# Substitutions in a minibinder against an ATPase

The binder covered an exposed edge of the ATPase's β-sheet and the helical surface alongside it. The sheet edge offered backbone hydrogen bonds to an incoming strand, while the seam between sheet and helices offered room for side chains.

Target sequence: MVSAALSEPVQLARWWTREVQPADDCVRLDWSSHGWQVVLRIDEGADHRLVRWRCERSNMRDTAAWEGTVMRFDLISTSEGTRVEFVQSGYRDSPCLEACTQGWQYVLGSSLKRYVETGQGMPYPDMPDTRNLALG

Starting binder sequence: DSYEVHVIPLTDPNNPIIQFKIKKTTEDGKEEIRYGVTVDDDGKIKMEPKYFDTEEEQKKEIEKLKN

Here is the predicted structure of the unmutated complex.
Amino acid sequence: MVSAALSEPVQLARWWTREVQPADDCVRLDWSSHGWQVVLRIDEGADHRLVRWRCERSNMRDTAAWEGTVMRFDLISTSEGTRVEFVQSGYRDSPCLEACTQGWQYVLGSSLKRYVETGQGMPYPDMPDTRNLALG
Amino acid sequence: DSYEVHVIPLTDPNNPIIQFKIKKTTEDGKEEIRYGVTVDDDGKIKMEPKYFDTEEEQKKEIEKLKN
């Protein structure tokens, strides 16, 4: 289930970053070689078609730009598979916008896709040499 | 100004195309949208993203890449 891949800490560790752990009622994610940490509150819709992440804390890419942003995943069944429509909203004066956009292209477009299709993602630090694009 | 980032990967193994858009909402409420496409190549983003002013142009590029 794509919704479980987006909401279960064990599964996040298979495609985003291996450094995932529960933190009270949130999920903590780390990129320890960079000193980056993100804390997310994750809610899944009852029909498994919606997952929402609220960023409670972040120093991702050495900026607080993610704090308070909401990441929404809409999961739509198609004849060709599951379409994942991702939106991160609430950026204000975002110094990391270009880098974060490219990171999401890799993380969602490549790592998550491969994980869902084959069971094998490419989470940090296993990602190919993509000049840190694999981080989100 | 505020921004939204939209990413829509396709989950078809034979279709490595990644759609995205960036929406900027200015302080007076005007929306400026850039539409874009890139392609996954085994964990590397193979081409520089292409950006378009309209969704129609984005759709044309997607159809071109499928061929």

The first strand of the 67-residue binder paired with the target's backbone at Phe86, Gln88 and Tyr91, and its other strands lay over the helical surface around Thr101, Gln105 and Ser110. Substitutions are always in the binder, and residues numbered above 67 are always the target's. Each mutant was compared with its parent, the best design up to that point. All structures and outcomes here were computed, and none was measured.

## Asp40Phe

After Asp40Phe, the predicted affinity for the target was far higher. Asp40, on the third strand, had hydrogen-bonded to target Ser110. The phenylalanine gave up that bond and lay against Gln105, Tyr106 and Leu133, and binder Ile45 also reached Leu133. Covering this partly nonpolar patch was probably worth more than the hydrogen bond. This mutant became the parent.

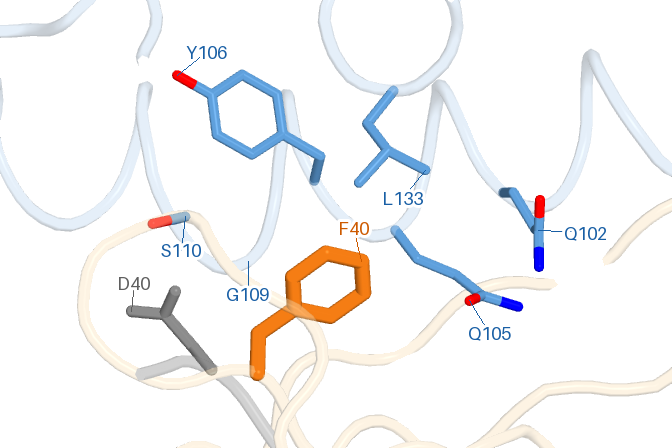
Asp40Phe, with the old side chain in gray, the new one in orange, and target residues including Gln105, Tyr106, Ser110 and Leu133 in blue. In every panel, a dashed line is a polar contact in that particular model; some don't hold up in repeat predictions, and the text doesn't count them.

## Asp1Tyr

With Asp1Tyr present, modelled binding appeared greatly diminished. Both side chains at the N-terminus only grazed target Tyr91 and Arg92. Further along, binder Glu4 lost contact with Val87, and Val7 with Trp104 and Gln105. The strand may have seated less well, but the local contacts did not explain why.

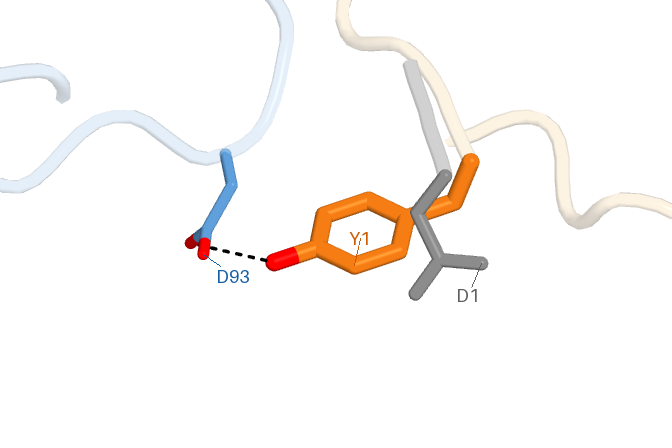
Asp1Tyr, shown with target Asp93.

## Ser2Val and Val5Phe

For Ser2Val with Val5Phe, the model returned severely impaired binding. Ser2 had hardly touched the target, whereas valine met Gly90. Phe5 kept the backbone bond to Gln88 but exchanged contact with Thr101 for packing against Gln88, and binder Val7 lost Trp104 and Gln105. The ring may have been too bulky for the seam, though neither substitution was tested alone.

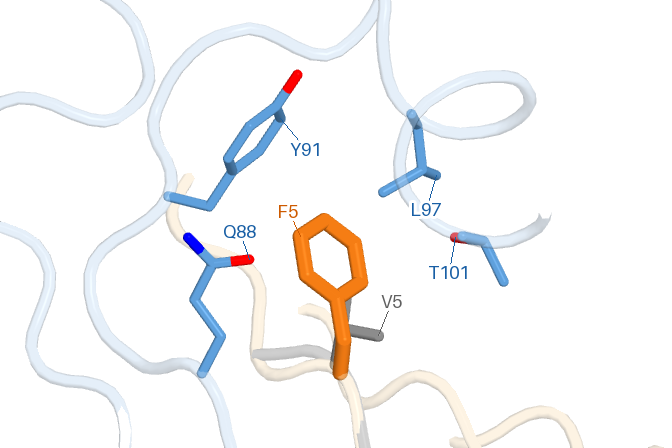
Val5Phe among target Gln88, Tyr91, Leu97 and Thr101.

## Phe20Leu

Given Phe20Leu, affinity was expected to decrease. Leucine still rested on target Gln105 from the second strand, as the ring had, but binder Val7 lost its own contact with that residue. A broad aromatic face may have covered the glutamine better.

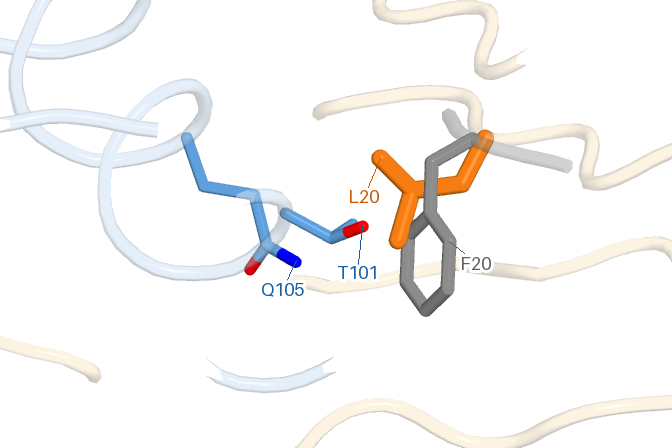
Phe20Leu beside target Thr101 and Gln105.

## Ile8His

After Ile8His, the computed affinity was lower. On the first strand, isoleucine had spanned target Arg83 and Glu85. Histidine touched only Glu85, although binder Phe20 gained Thr101. Isoleucine favors strand geometry and can lie along the aliphatic stems of charged residues, and either property could have mattered.

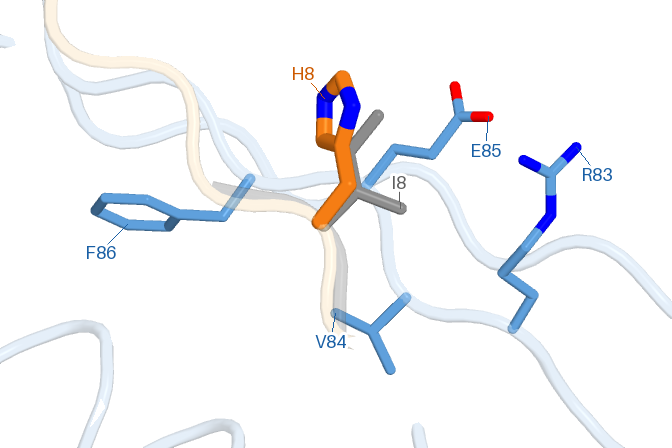
Ile8His with target Arg83, Val84, Glu85 and Phe86.

## Ile45Thr

In the presence of Ile45Thr, predicted binding appeared unaffected. This fourth-strand position traded contact with target Leu133 for Thr130, suggesting that it could accommodate a smaller, more polar residue. The parent kept isoleucine.

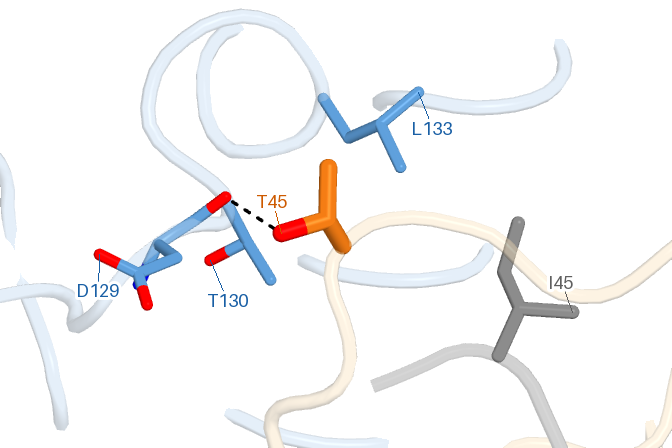
Ile45Thr near target Asp129, Thr130 and Leu133, with the old binder laid onto the new pose.

## Glu4Asn

The prediction for Glu4Asn was greatly impaired binding. Glu4 had lain across Val87 and Ser89 on the target's edge strand. Asparagine is shorter, neutral and a poorer strand former, but the mutant could not be placed reliably, so there were no new contacts to interpret.

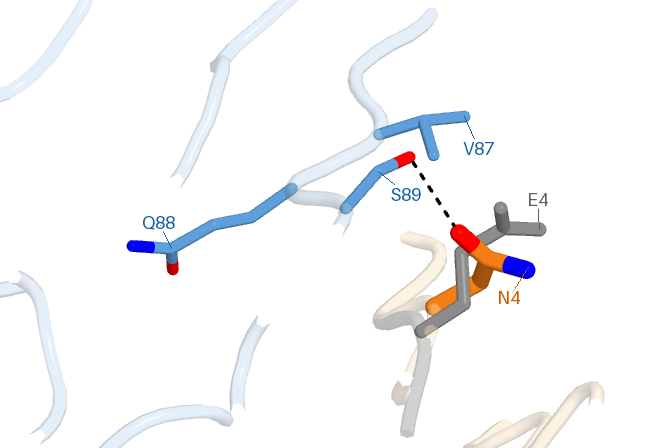
Glu4Asn with target Val87, Gln88 and Ser89.

## Asp12Asn and Phe40Leu

With Asp12Asn and Phe40Leu together, affinity was expected to increase. Loop position 12 had no stable target contact before or after. Leu40 sat on Gly109 in place of the ring's contacts with Gln105, Tyr106 and Leu133. Binder Thr11 gained Glu80, while Asp42 lost its salt bridge to Arg114.

Asp12 had been near target Glu80 in the starting design, so removing its charge may have eased repulsion, but the two effects could not be separated. Both substitutions were carried forward.

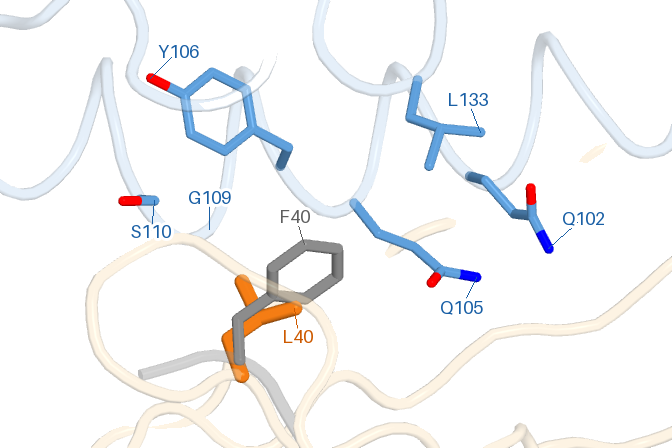
Phe40Leu among target Gln105, Tyr106, Gly109 and Leu133.

## Glu4Arg

After Glu4Arg, the predicted affinity was lower. The pose shifted, and position 4 left target Val87 and Ser89 for the seam, contacting Phe86, Leu97 and Trp104 and hydrogen-bonding to Tyr91 and Thr101. Arg4 and binder His6 now paired with Gln88 and Phe86, originally the partners of Val5 and Val7, as though the strand had slipped by one residue. Binder Tyr3 lost its backbone bonds to Gly90 and Tyr91, a cost the new contacts apparently did not repay.

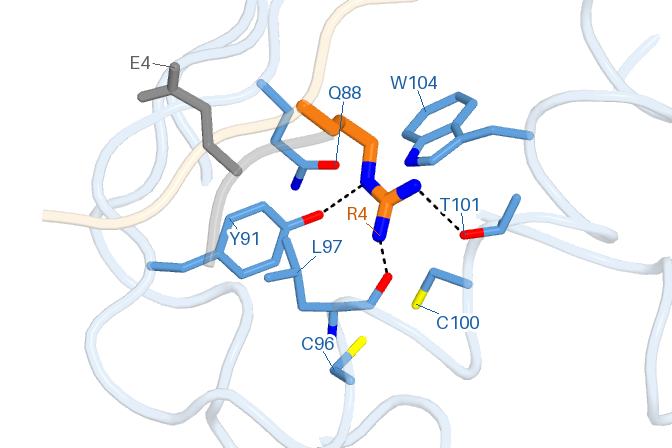
Glu4Arg with target Gln88, Tyr91, Thr101 and Trp104, the old binder overlaid on the new pose.

## Val5Asn

With Val5Asn in place, modelled binding appeared essentially unaffected. Asparagine kept the backbone bond to target Gln88 and the contacts with Leu97 and Thr101, but lost Tyr91. A new hydrogen bond to Thr101 may have offset the cost of putting an amide in the seam. The parent kept valine.

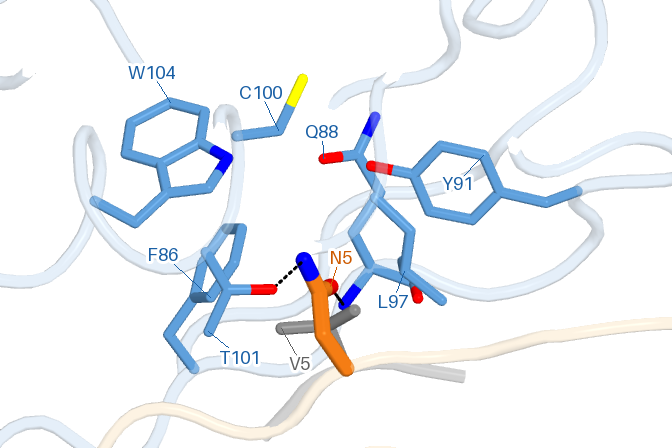
Val5Asn among target Gln88, Tyr91, Leu97 and Thr101.

## Tyr3Glu and Ile8Thr

For Tyr3Glu with Ile8Thr, the model gave heavily impaired binding. Glu3 still touched target Tyr91 and Leu97, but lost the backbone bond to Gly90 and brought a negative charge close to Asp93. Thr8 kept Arg83 and lost Glu85. Repulsion and reduced nonpolar packing were both plausible causes, and the blame could not be divided.

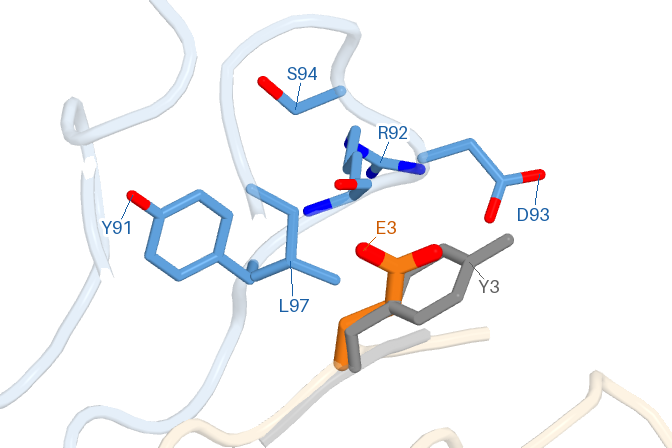
Tyr3Glu beside target Tyr91, Asp93, Ser94 and Leu97.

## Val5Leu

In the case of Val5Leu, affinity was expected to stay about level. Leucine held the backbone bond to target Gln88 and the contact with Thr101, but lost Tyr91 and Leu97. Elsewhere, binder Tyr3 lost its bond to Gly90, while Leu40 gained Ser110 and Ile45 gained Tyr106 and Leu133. These changes may have cancelled out, and the parent was retained.

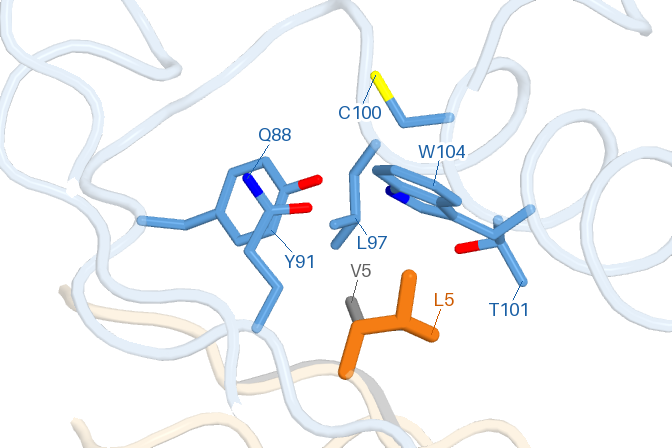
Val5Leu with target Gln88, Tyr91, Leu97 and Thr101.

## Ile22Phe and Leu40Ile

After Ile22Phe and Leu40Ile, the computed affinity was far lower. On the second strand, Phe22 added target Thr101 to the existing contact with Leu97, and position 40 moved from Gly109 to Gln105. Binder Val5 lost Tyr91 and Thr38 lost its hydrogen bond to Gln105, although Asp42 regained its salt bridge to Arg114. Either the larger ring or the β-branch could have disturbed the fit over the helices.

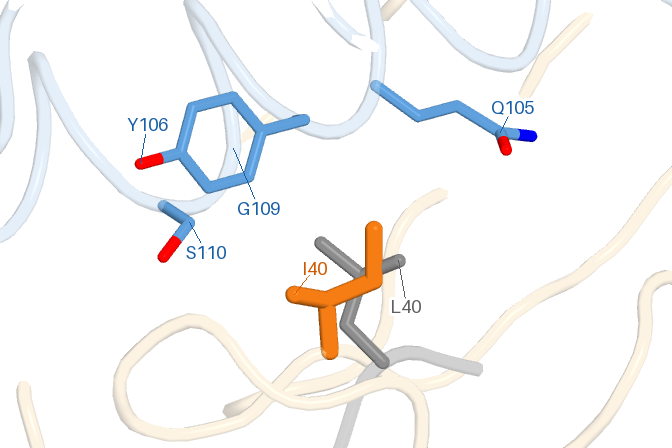
Leu40Ile with target Gln105, Tyr106, Gly109 and Ser110.

## Glu4Tyr

In the presence of Glu4Tyr, predicted binding appeared sharply diminished. Like arginine, tyrosine left target Val87 and Ser89 for the seam, where it packed extensively and hydrogen-bonded to Gln88, Tyr91 and Trp104. The strand slipped again, and binder Tyr3 lost its hold on Gly90 and Tyr91. The original register seemed to matter more than one well-surrounded side chain.

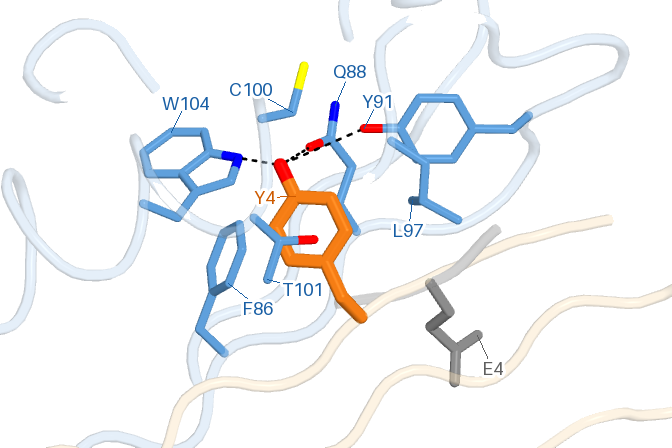
Glu4Tyr among target Phe86, Gln88, Tyr91 and Trp104, with the old binder superposed on the new pose.

## Thr11Trp

The model reported practically unaltered binding for Thr11Trp. The loop threonine had touched target Glu80, whereas tryptophan reached Val84, Gly109, Leu112, Lys113 and Val116 and hydrogen-bonded to the backbone of Leu108. Binder Pro9 lost Gly109 and Tyr3 lost its bond to Gly90, which perhaps offset the added packing. The substitution was not kept.

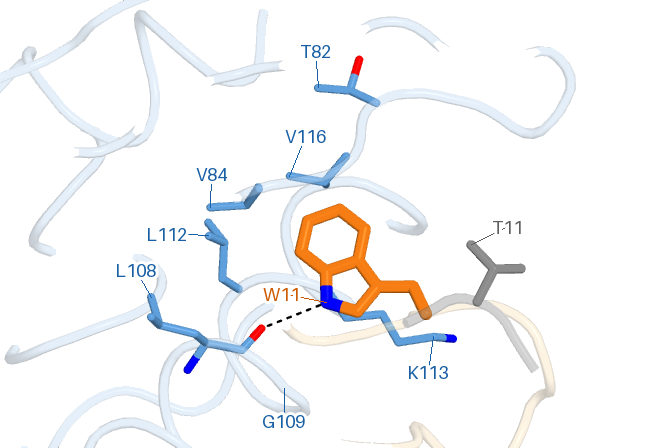
Thr11Trp with target Val84, Leu108, Leu112, Lys113 and Val116.

## Pro9Phe

Given Pro9Phe, affinity was expected to rise. Proline, late in the first strand, had touched target Leu108 and Gly109. Phenylalanine kept both, added Val84 and Lys113, and formed a backbone hydrogen bond with Val84. Neighboring Leu10 gained contacts from Glu80 to Thr82.

Proline has no backbone NH to donate, so replacing it probably extended the strand pairing while the ring filled more of the seam. This mutant became the parent.

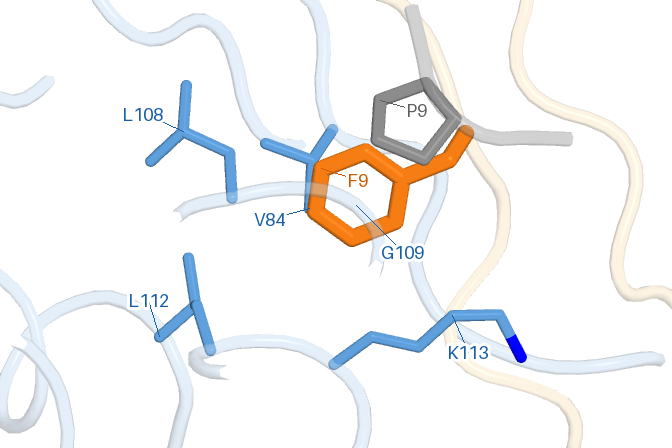
Pro9Phe among target Val84, Leu108, Gly109 and Lys113.

## Leu10Ser

After Leu10Ser, the predicted affinity was about the same. Leucine's packing along target Glu80 to Arg83 gave way to a hydrogen bond from the serine backbone to Lys113, and binder Phe9 gained Leu112. The end of the strand seemed able to rearrange at little cost. The parent kept leucine.

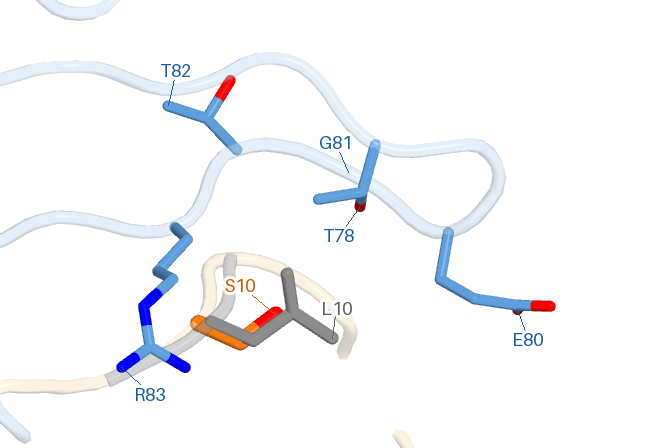
Leu10Ser beside target Glu80, Gly81, Thr82 and Arg83.

## Val5Leu alongside Phe9

With Val5Leu in this newer parent, modelled binding again appeared unaffected. Leucine retained the backbone bond to target Gln88 and the contact with Tyr91, and exchanged Thr101 for Leu97. Binder Val7 lost Gln105 and Ile22 lost Leu97, so the extra carbon seemed only to redistribute the packing. Valine stayed.

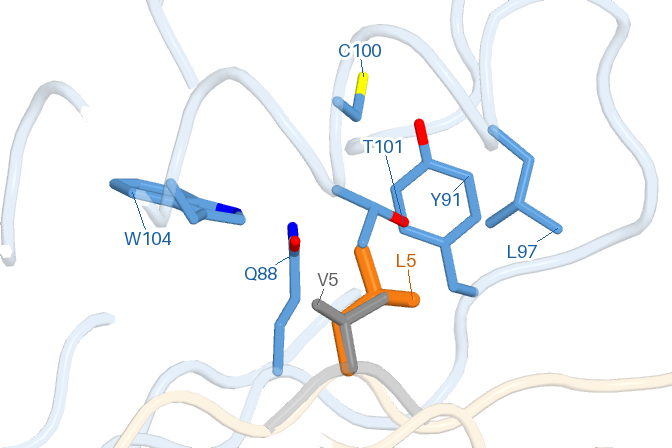
Val5Leu among target Tyr91, Leu97, Thr101 and Trp104.

## His6Asn

For His6Asn, the model showed essentially unaltered binding. Both residues rested on target Val87 from the first strand, and binder Val5 regained Leu97. The imidazole apparently supplied little that an amide could not, and the parent was unchanged.

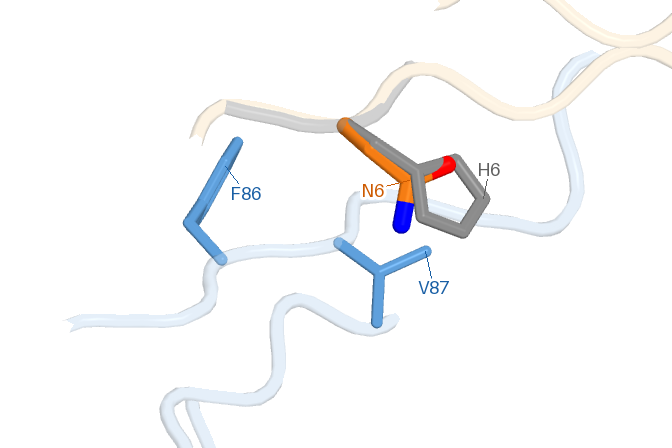
His6Asn with target Phe86 and Val87.

## The final design and what the target wants

The best design carried Pro9Phe, Asp12Asn and Asp40Leu, the last by way of phenylalanine. It was predicted to bind far better than the start, and its interface was modelled with confidence.

Final binder sequence: DSYEVHVIFLTNPNNPIIQFKIKKTTEDGKEEIRYGVTVLDDGKIKMEPKYFDTEEEQKKEIEKLKN

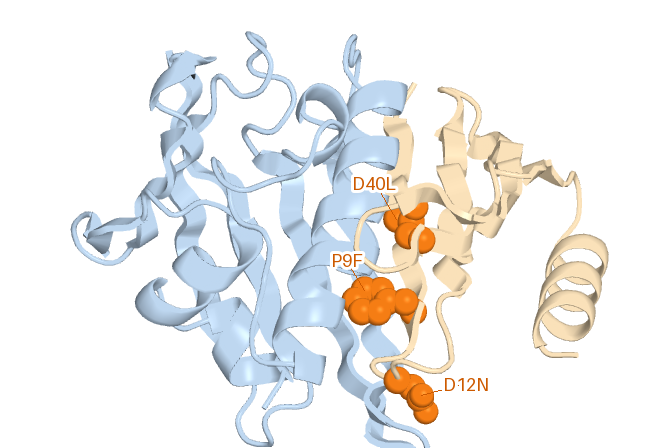
The final complex, with the target in pale blue, the binder in pale orange, and the side chains that differ from the start as orange spheres.

The predictions favored a first strand paired in register along the target's edge, with backbone bonds from binder Tyr3, Val5, Val7, Phe9 and the adjoining Thr11 to target Tyr91, Gln88, Phe86, Val84 and Thr82. Position 9 did better with a large nonpolar side chain and a free backbone NH. Position 5 accepted the modestly sized valine, leucine or asparagine, while glutamate at 4 and isoleucine at 8 were the best tried.

Over the helices, the predictions preferred an aromatic ring at 20 and phenylalanine over aspartate at 40. Leucine at 40 paired with a neutral Asn12 did better still. Positions 6, 10, 11 and 45 each tolerated the one alternative tested.

The changes to avoid were replacements of Glu4, which shifted or unsettled the pose, and tyrosine at the N-terminus. An acid at 3 near target Asp93, phenylalanine at 5 or 22, and isoleucine at 40 were also suspect, though seen only in double mutants. Added side-chain contacts did not reliably raise predicted affinity, least of all when they came at the expense of the original strand pairing.